# Side-chain swaps in a minibinder against a phage protein

The target was a phage protein, possibly a single domain of it, and the binder was a helical miniprotein of 65 residues.

Target sequence: MQLKLQNKDLLTIKCVLEKLHIQNMKINRGRVKFYKHILTKVEEYYQDEQEILKKVAIINDGGSFATDENGNIQLQDGESYENVNHQLNELAQEKAVFHAGEYEEQYKTFFVWLTECEEDLTMDESILVDELLEQFEKQISEEEK

Starting binder: MKENEEEIEFLIELAKDLQKQKNSPNVSPQEKLKLRVQIRELMEELKELAGGDVEIIEKISKIVR

Predicted starting complex, target first:
């Protein structure tokens, strides 16, 4: 089973997973395994952002980004704020890919539970959860063939 | 740790406010980048304060909403 999320949506799904009320240990194992994958992808996303910024920003001797008197990040000669923000936006839209691997049954158990979940979600959270459930349901339908 | 919990809650609310400002239609590209960096620094500080502590992570989740 493989699931995909844009990097910009990782924190929203992290928050959804954190607020779920799950008493069943088998279901909660799937939630925990997916949550750990989310944390790994969040860290990778932040490291990739840092790598972009280090290439374009002026770096102080201590490793921090140089700023002007208004706190604006100072860029190296030839760099533009519009281009840097474009690169960061493209990274934010890149898909983080989640492979269940040896945890396939835990993922299935959790996502089945999630289809019936009555947790109070915001609209933004509901949209993302629905996108994940569509991916899950499509793959389960393919396996039943 | 009451003091740590209050600091975490404050930093989360600040990050939310900065995210809202960053997504505002009136923000310049220069200020947008400033806000991106500030939010990232807050998220790194939150990560350090949580320290992998499941109890602290759960408290963060109640506020990120």
């Amino acid at each position: 089973m493989q699931l995909k999320l844009q990097n910009k949506d990782l924190l929203t799904i992290k928050c959804v997973l954190e607020k779920l009320h799950i008493q069943n240990m088998k279901i909660n194992r799937g939630r925990v395994k997916f949550y750990k994958h989310i944390l790994t992808k969040v860290e990778e996303y932040y490291q990739d952002e840092q790598e972009i910024l280090k290439k374009v920003a002026i770096i102080n001797d201590g490793g921090s980004f140089a700023t002007d008197e208004n706190g604006n990040i100072q860029l190296q000669d030839g760099e533009s704020y519009e281009n840097v923000n474009h690169q960061l936006n493209e990274l934010a839209q890149e898909k983080a890919v989640f492979h269940a691997g040896e945890y396939e049954e835990q993922y299935k158990t959790f996502f089945v539970w999630l289809t019936e979940c009555e947790e109070d979600l915001t609209m933004d959270e509901s949209i993302l959860v629905d996108e994940l459930l569509e991916q899950f349901e499509k793959q389960i339908s393919e396996e039943e063939k | 740790m009451k003091e740590n919990e209050e600091e975490i809650e404050f930093l989360i609310e600040l990050a939310k406010d900065l995210q809202k400002q960053k997504n505002s239609p009136n923000v310049s590209p220069q200020e947008k980048l400033k806000l991106r960096v500030q939010i990232r620094e807050l998220m790194e500080e939150l990560k350090e304060l949580a320290g992998g502590d499941v109890e602290i992570i759960e408290k963060i989740s109640k506020i990120v909403r």

The site was mostly helical. Binder helix 2 ran from the target's Tyr81, Val84, Asn85 and Leu88, past a loop spanning Asn70 to Ile73, to Tyr46 and Glu49. Binder helix 3 lay against the target helix bearing Glu18.

All structures and binding outcomes reported here came from computation, and none from experiment. Each trial was compared with the reference, the best design up to that point, beginning with the starting binder. Swaps always denote binder positions.

Trial 1. M43E + E44R changed two neighbours in helix 2, where Met43 had grazed the target's Leu11 and Glu44 its Tyr46. The predicted effect was positive, and the pair entered the reference. The binder's new Glu43 packed against Leu11, as its Ser61 now did, while Arg44 lay on Tyr46 and formed a salt bridge with the target's own Glu43. Replacing an acid with a base near a target carboxylate plausibly helped, but neither swap was tested alone.

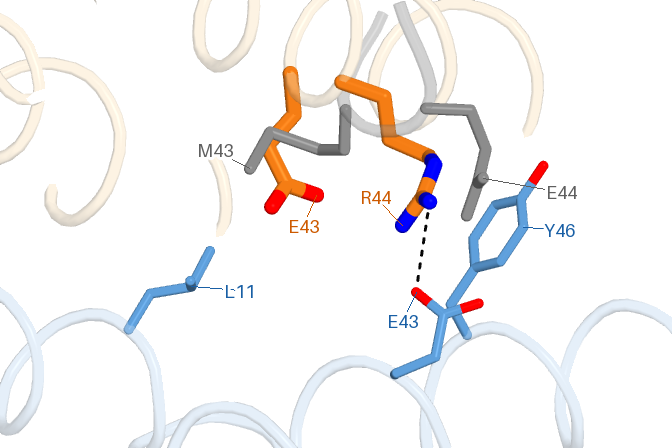
M43E + E44R beside target Leu11, Glu43 and Tyr46, with old side chains gray, new ones orange and target residues blue. Only one of the repeated predictions is pictured each time, with dashes for its possible hydrogen bonds; a bond that most other predictions lack is treated as absent in the text.

Trial 2. Q30F replaced a helix 2 glutamine that rested on the target's Asn72 and Tyr81. The predicted effect was strongly negative, and the swap was dropped. The variant could not be placed on the target with confidence, so no new contacts could be assigned. A rigid, nonpolar ring may have suited this partly polar spot less well than a flexible amide.

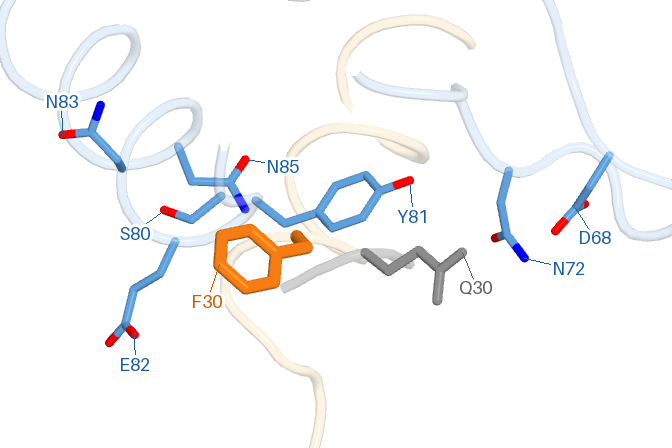
Q30F overlaid on the reference pose, near target Asp68, Asn72 and Tyr81.

Trial 3. K47L altered a helix 2 lysine that only brushed the target's Val42. The swap had a positive predicted effect and was carried forward. Leu47 made light contact with target Leu11, and binder Glu43 gained a hydrogen bond to Tyr46, although Arg44 lost both of its contacts. Leucine probably suited these nonpolar neighbours better than a charged side chain did, but its own contact was too slight to explain much.

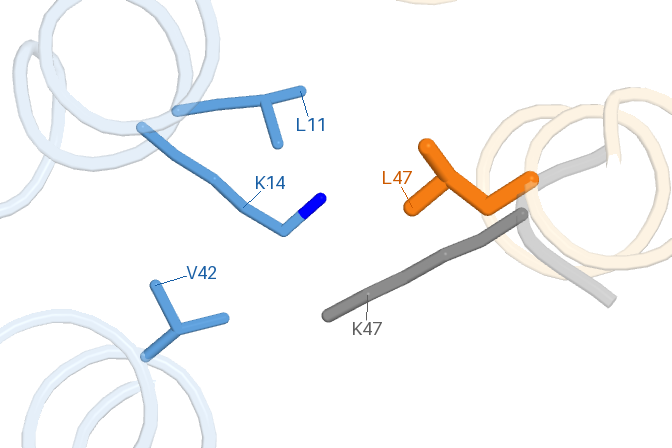
K47L with target Leu11, Lys14 and Val42.

Trial 4. E58K reversed a charge in helix 3. Glu58 had packed on the target's Cys15 and formed a salt bridge with Lys19, while lying near the like-charged Glu125. The predicted effect was negative, so the reference kept Glu58. Lys58 still reached Cys15, but now placed a positive charge beside Lys19. Turning that attraction into repulsion probably outweighed any relief near Glu125.

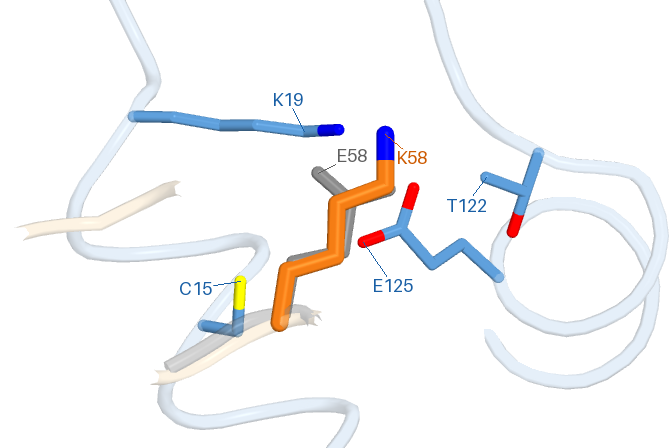
E58K among target Cys15, Lys19, Thr122 and Glu125.

Trial 5. R40F + E58F put aromatic rings at two charged positions. Arg40, in helix 2, had lain on the target's Tyr46 and paired with Glu49, while Glu58 had contacted Cys15 and Lys19. A strongly negative effect was predicted, and both swaps were discarded. Phe40 packed on Tyr46 and Glu49 without the charge pairing, Phe58 found no stable partner, and the binder shifted. Removing both salt bridges was a likely cause, though the two swaps could not be separated.

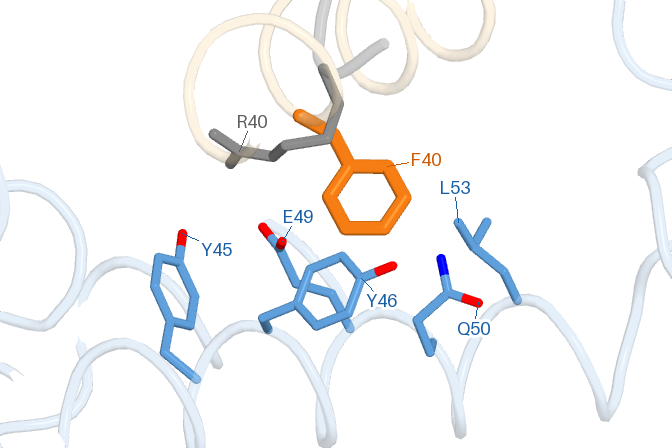
R40F with target Tyr45, Tyr46, Glu49 and Leu53.

Trial 6. P29L + K34D altered the early part of helix 2. Pro29 had packed on the target's Tyr81 and Glu82, with a backbone hydrogen bond to Asn85. Lys34 had lain along Gly71 and Asn72 and bonded to the backbone of Asn70. The predicted effect was strongly negative, leaving the reference unchanged. Leu29 kept the proline's contacts, and Asp34 touched Asn72 and bonded to the Ile73 backbone. Binder Lys32 and Leu33 lost contact with Asn85 and Ile73, respectively. Losing proline's rigidity or adding an acid beside an acidic loop could have been responsible.

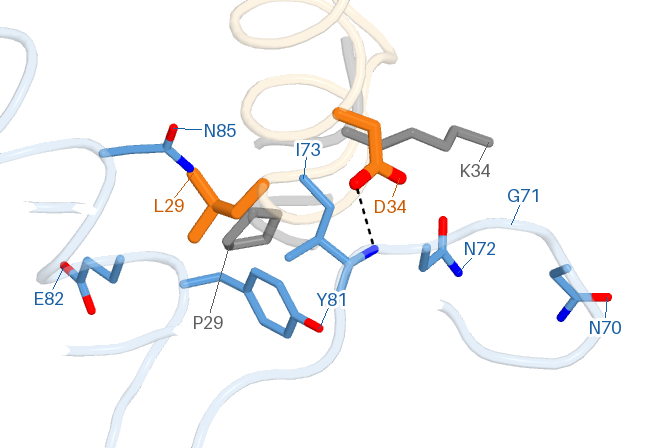
P29L + K34D with target Asn70 to Ile73, Tyr81, Glu82 and Asn85.

Trial 7. V54E replaced a helix 3 valine that sat against the target's Glu18 and Lys19. Its predicted effect was negative, and it was not kept. Glu54 touched only Glu18 and formed no salt bridge with Lys19. The valine had probably used the hydrocarbon stems of these two residues, whereas a longer, acidic side chain may have been repelled by Glu18.

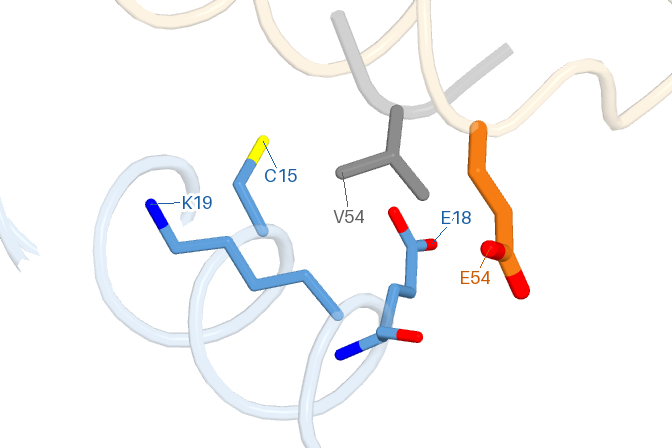
V54E beside target Cys15, Glu18 and Lys19.

Trial 8. K34S shortened the lysine that reached along the target loop from Asn70 to Asn72. The predicted effect was roughly neutral, and Lys34 stayed in the reference. Ser34 touched Asn72 and hydrogen-bonded to the Ile73 backbone. Binder Leu33 lost Ile73, but Gln30 gained a hydrogen bond to Tyr81 and Val37 packed on target Phe65. Neither the length nor the charge of lysine therefore seemed essential, perhaps because the loop backbone offered an alternative partner.

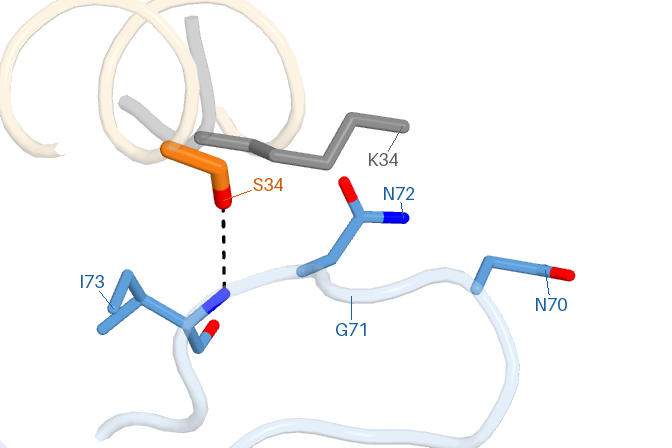
K34S against target Asn70, Gly71, Asn72 and Ile73.

Trial 9. Q30I placed a branched aliphatic side chain where glutamine met the target's Asn72 and Tyr81. The prediction showed a strongly negative effect, and the swap was set aside. As with phenylalanine, no reliable binding arrangement emerged. Since isoleucine is much smaller, ring bulk alone was an unlikely explanation, and the shared loss of a polar tip was a more plausible one.

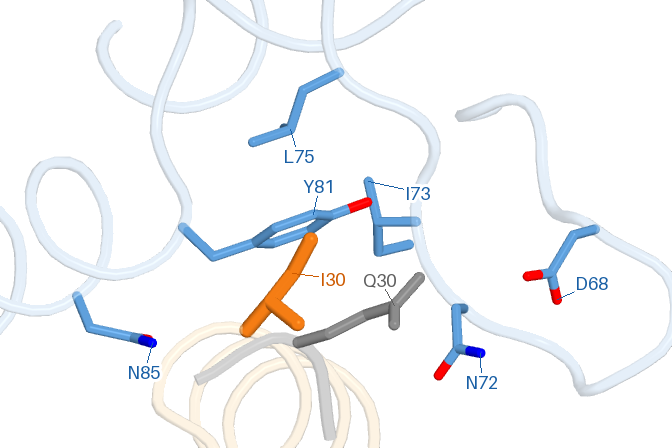
Q30I overlaid on the reference pose, near target Asn72, Ile73, Leu75 and Tyr81.

Trial 10. Q30E + I57T changed the same glutamine, along with a helix 3 isoleucine that packed on the target's Cys15. The predicted effect was positive, and this variant became the reference. Glu30 kept Asn72 and Tyr81 despite lying near the like-charged Asp68, and Thr57 kept Cys15. Binder Arg40 gained a hydrogen bond to Tyr45, and Arg44 recovered Tyr46 and its salt bridge, while binder Glu43 lost its bond to Tyr46. Glutamate's polarity and glutamine-like shape probably made it acceptable, but the gain could not be assigned to either swap.

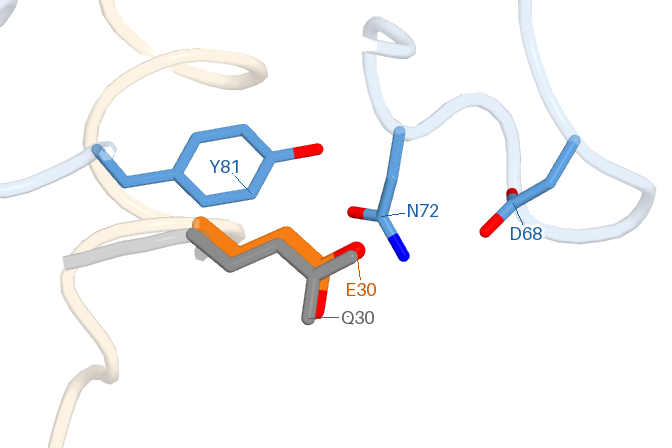
Q30E with target Asp68, Asn72 and Tyr81.

Trial 11. R44L + I60W changed an arginine that engaged the target's Glu43 and Tyr46, and a helix 3 isoleucine at the fringe of Leu11. The pair's predicted effect was negative, and neither swap was retained. Leu44 kept Tyr46 but could form no salt bridge, and Trp60 made no lasting contact. The binder shifted, taking Val54 away from target Glu18 and Lys19. Either the lost charge or the added bulk might have unsettled the fit.

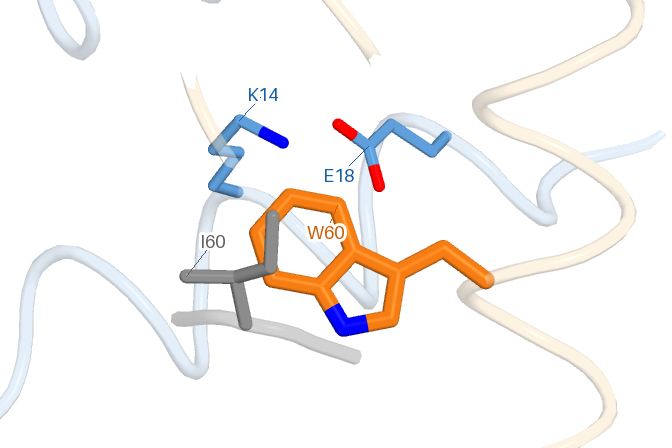
I60W near target Lys14 and Glu18, with the reference binder overlaid on the variant's pose.

Trial 12. I60R changed only the isoleucine that skimmed the target's Leu11. A negative effect was predicted, so Ile60 remained. Arg60 had no consistent partner and the binder again moved, with Leu47 losing target Leu11, Val54 losing Lys19 and Thr57 losing Cys15. Both larger replacements thus coincided with a shift, suggesting that isoleucine helped to seat helix 3 despite its slight direct contact.

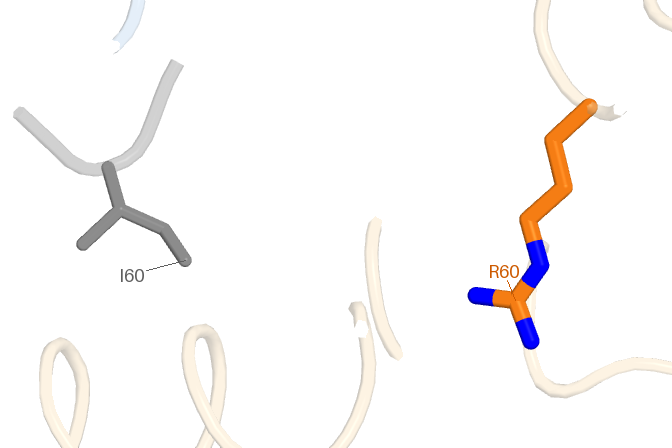
I60R with the reference binder overlaid on the variant's pose and no target residue near enough to be drawn.

Trial 13. P29A + E30L replaced the proline that met the target's Tyr81, Glu82 and Asn85, and the glutamate lying on Asn72 and Tyr81. The predicted effect was strongly negative, and the pair was rejected. The binder took a different pose, with Ala29 on Leu88, Leu30 on Tyr81, Val84, Asn85 and Leu88, and both backbones bonded to Asn85. Leucine may have been drawn to a more hydrophobic patch. This agreed with the other nonpolar swaps at position 30, although losing the proline could also have mattered.

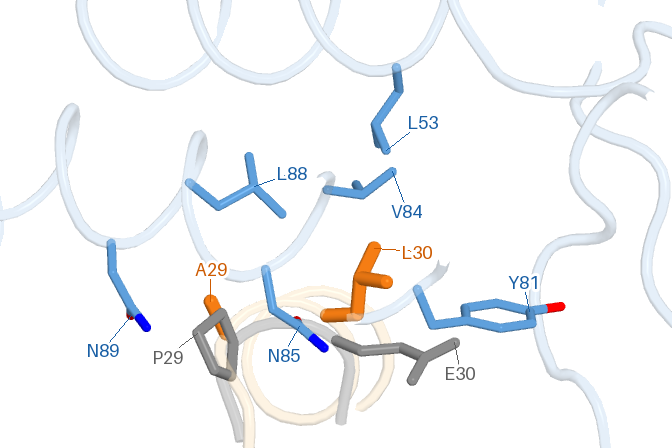
P29A + E30L near target Tyr81, Val84, Asn85 and Leu88, with the reference binder overlaid on the variant's pose.

Trial 14. V37A + E58D shortened two side chains. Val37, in helix 2, had packed on the target's Ile73, and Glu58 had reached Cys15 and Lys19. Together they had a strongly negative predicted effect and were not adopted. Neither new residue held a stable contact, and the binder lay differently on the target. Alanine probably left a gap in the hydrophobic packing, and aspartate may have been too short for its partners, but their shares were unresolved.

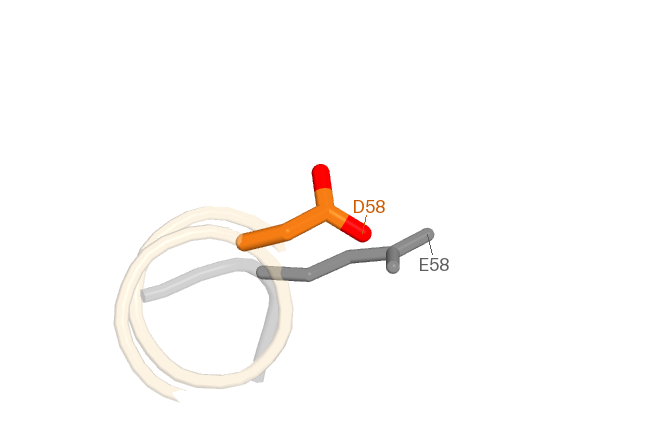
E58D with the reference binder overlaid on the variant's pose and no target residue within drawing range.

Trial 15. S61V replaced a helix 3 serine that packed on the target's Leu11. The predicted effect was positive, and Val61 joined the reference. It retained Leu11 and also reached Thr12, with no other contacts changing. Two methyl groups probably covered this largely nonpolar surface better than the serine hydroxyl had.

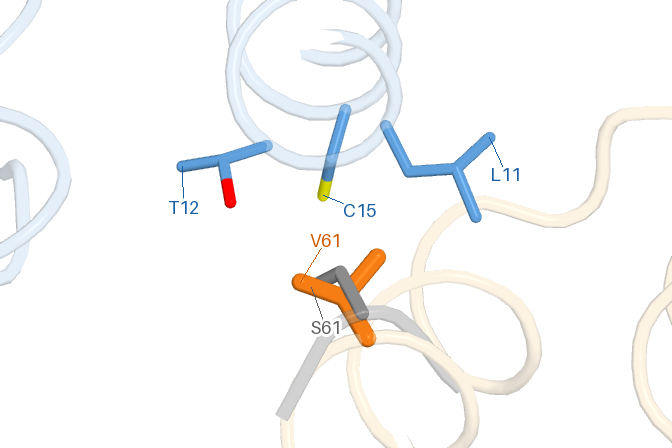
S61V with target Leu11, Thr12 and Cys15.

Trial 16. K34W + R36L exchanged two basic residues in helix 2 for hydrophobic ones. Lys34 had engaged the target's Asn70 to Asn72, while Arg36 had packed on Leu88 and hydrogen-bonded to Asn89. The effect was predicted to be strongly negative, and the reference stood. Trp34 bonded to the Gly71 backbone but did not pack along the loop, and Leu36 kept Leu88 but lost Asn89. Since serine had been tolerated at position 34, tryptophan's bulk or the lost Arg36 bond seemed likelier causes than the absence of lysine.

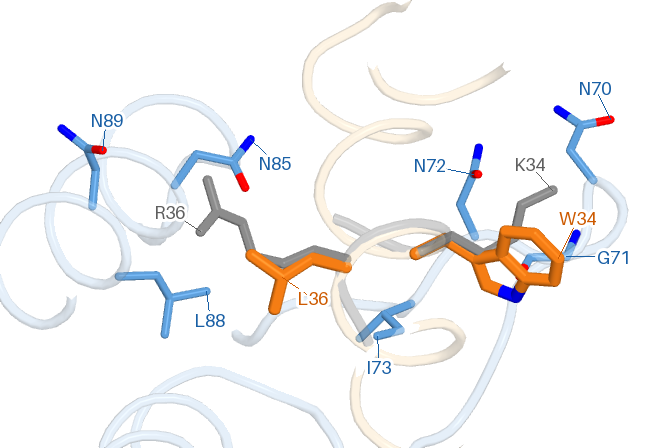
K34W + R36L with target Asn70 to Ile73, Asn85, Leu88 and Asn89.

Trial 17. A15M + V54A changed a helix 1 alanine with no regular target contact, and the valine against the target's Glu18 and Lys19. The predicted effect was positive, and both swaps were kept. Met15 likewise had no stable target partner, and Ala54 preserved both contacts. Binder Thr57 gained packing and a hydrogen bond with Lys14, and binder Glu43 bonded to Tyr46 in place of binder Glu41. Glu58 lost both its salt bridge to Lys19 and its proximity to Glu125. The smaller alanine may have let helix 3 settle differently, though an indirect contribution from Met15 was not excluded.

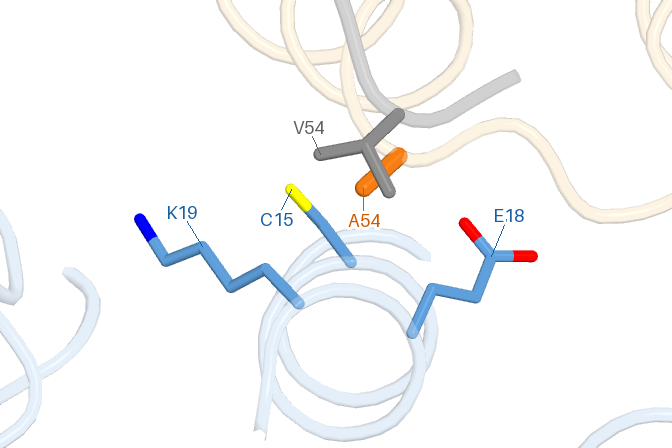
V54A beside target Cys15, Glu18 and Lys19.

The best design overall came from trial 17 and carried A15M + Q30E + M43E + E44R + K47L + V54A + I57T + S61V. Its interface was modelled with confidence, and its predicted effect relative to the start was strongly positive.

Final binder: MKENEEEIEFLIELMKDLQKQKNSPNVSPEEKLKLRVQIRELERELLELAGGDAEITEKIVKIVR

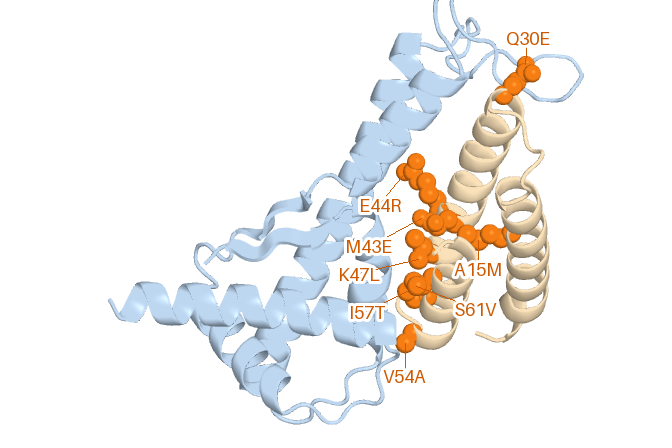
The whole final complex, with the target pale blue, the binder pale orange and side chains that differ from the start shown as orange spheres.

The predictions favored a binder that gripped this target through helix 2, with support from helix 3. Nonpolar side chains suited the hydrophobic patches: Pro29 on target Tyr81, Leu33 on Leu53, Ile73, Tyr81 and Val84, Val37 on Ile73, and Leu47 and Val61 around Leu11. Arginines at binder positions 36, 40 and 44 combined packing with polar bonds to target Asn89, Glu49 and Glu43, respectively, while the binder's Glu43 bonded to Tyr46. Support for these arginines, Pro29 and Val37 came from contacts and paired swaps, and Leu33 was never varied.

Position 30 favored glutamine or glutamate, and position 34 accepted lysine or serine. In helix 3, the predictions favored a small nonpolar residue at 54, accepted threonine at 57, and preferred isoleucine at 60. Glutamate was the best residue tried at 58, although its salt bridge proved dispensable. The predictions argued against nonpolar residues at 30, an acid at 54, a base at 58 and larger side chains at 60. More tentatively, they disfavored bulk at 34 and hydrophobic replacements for the three arginines.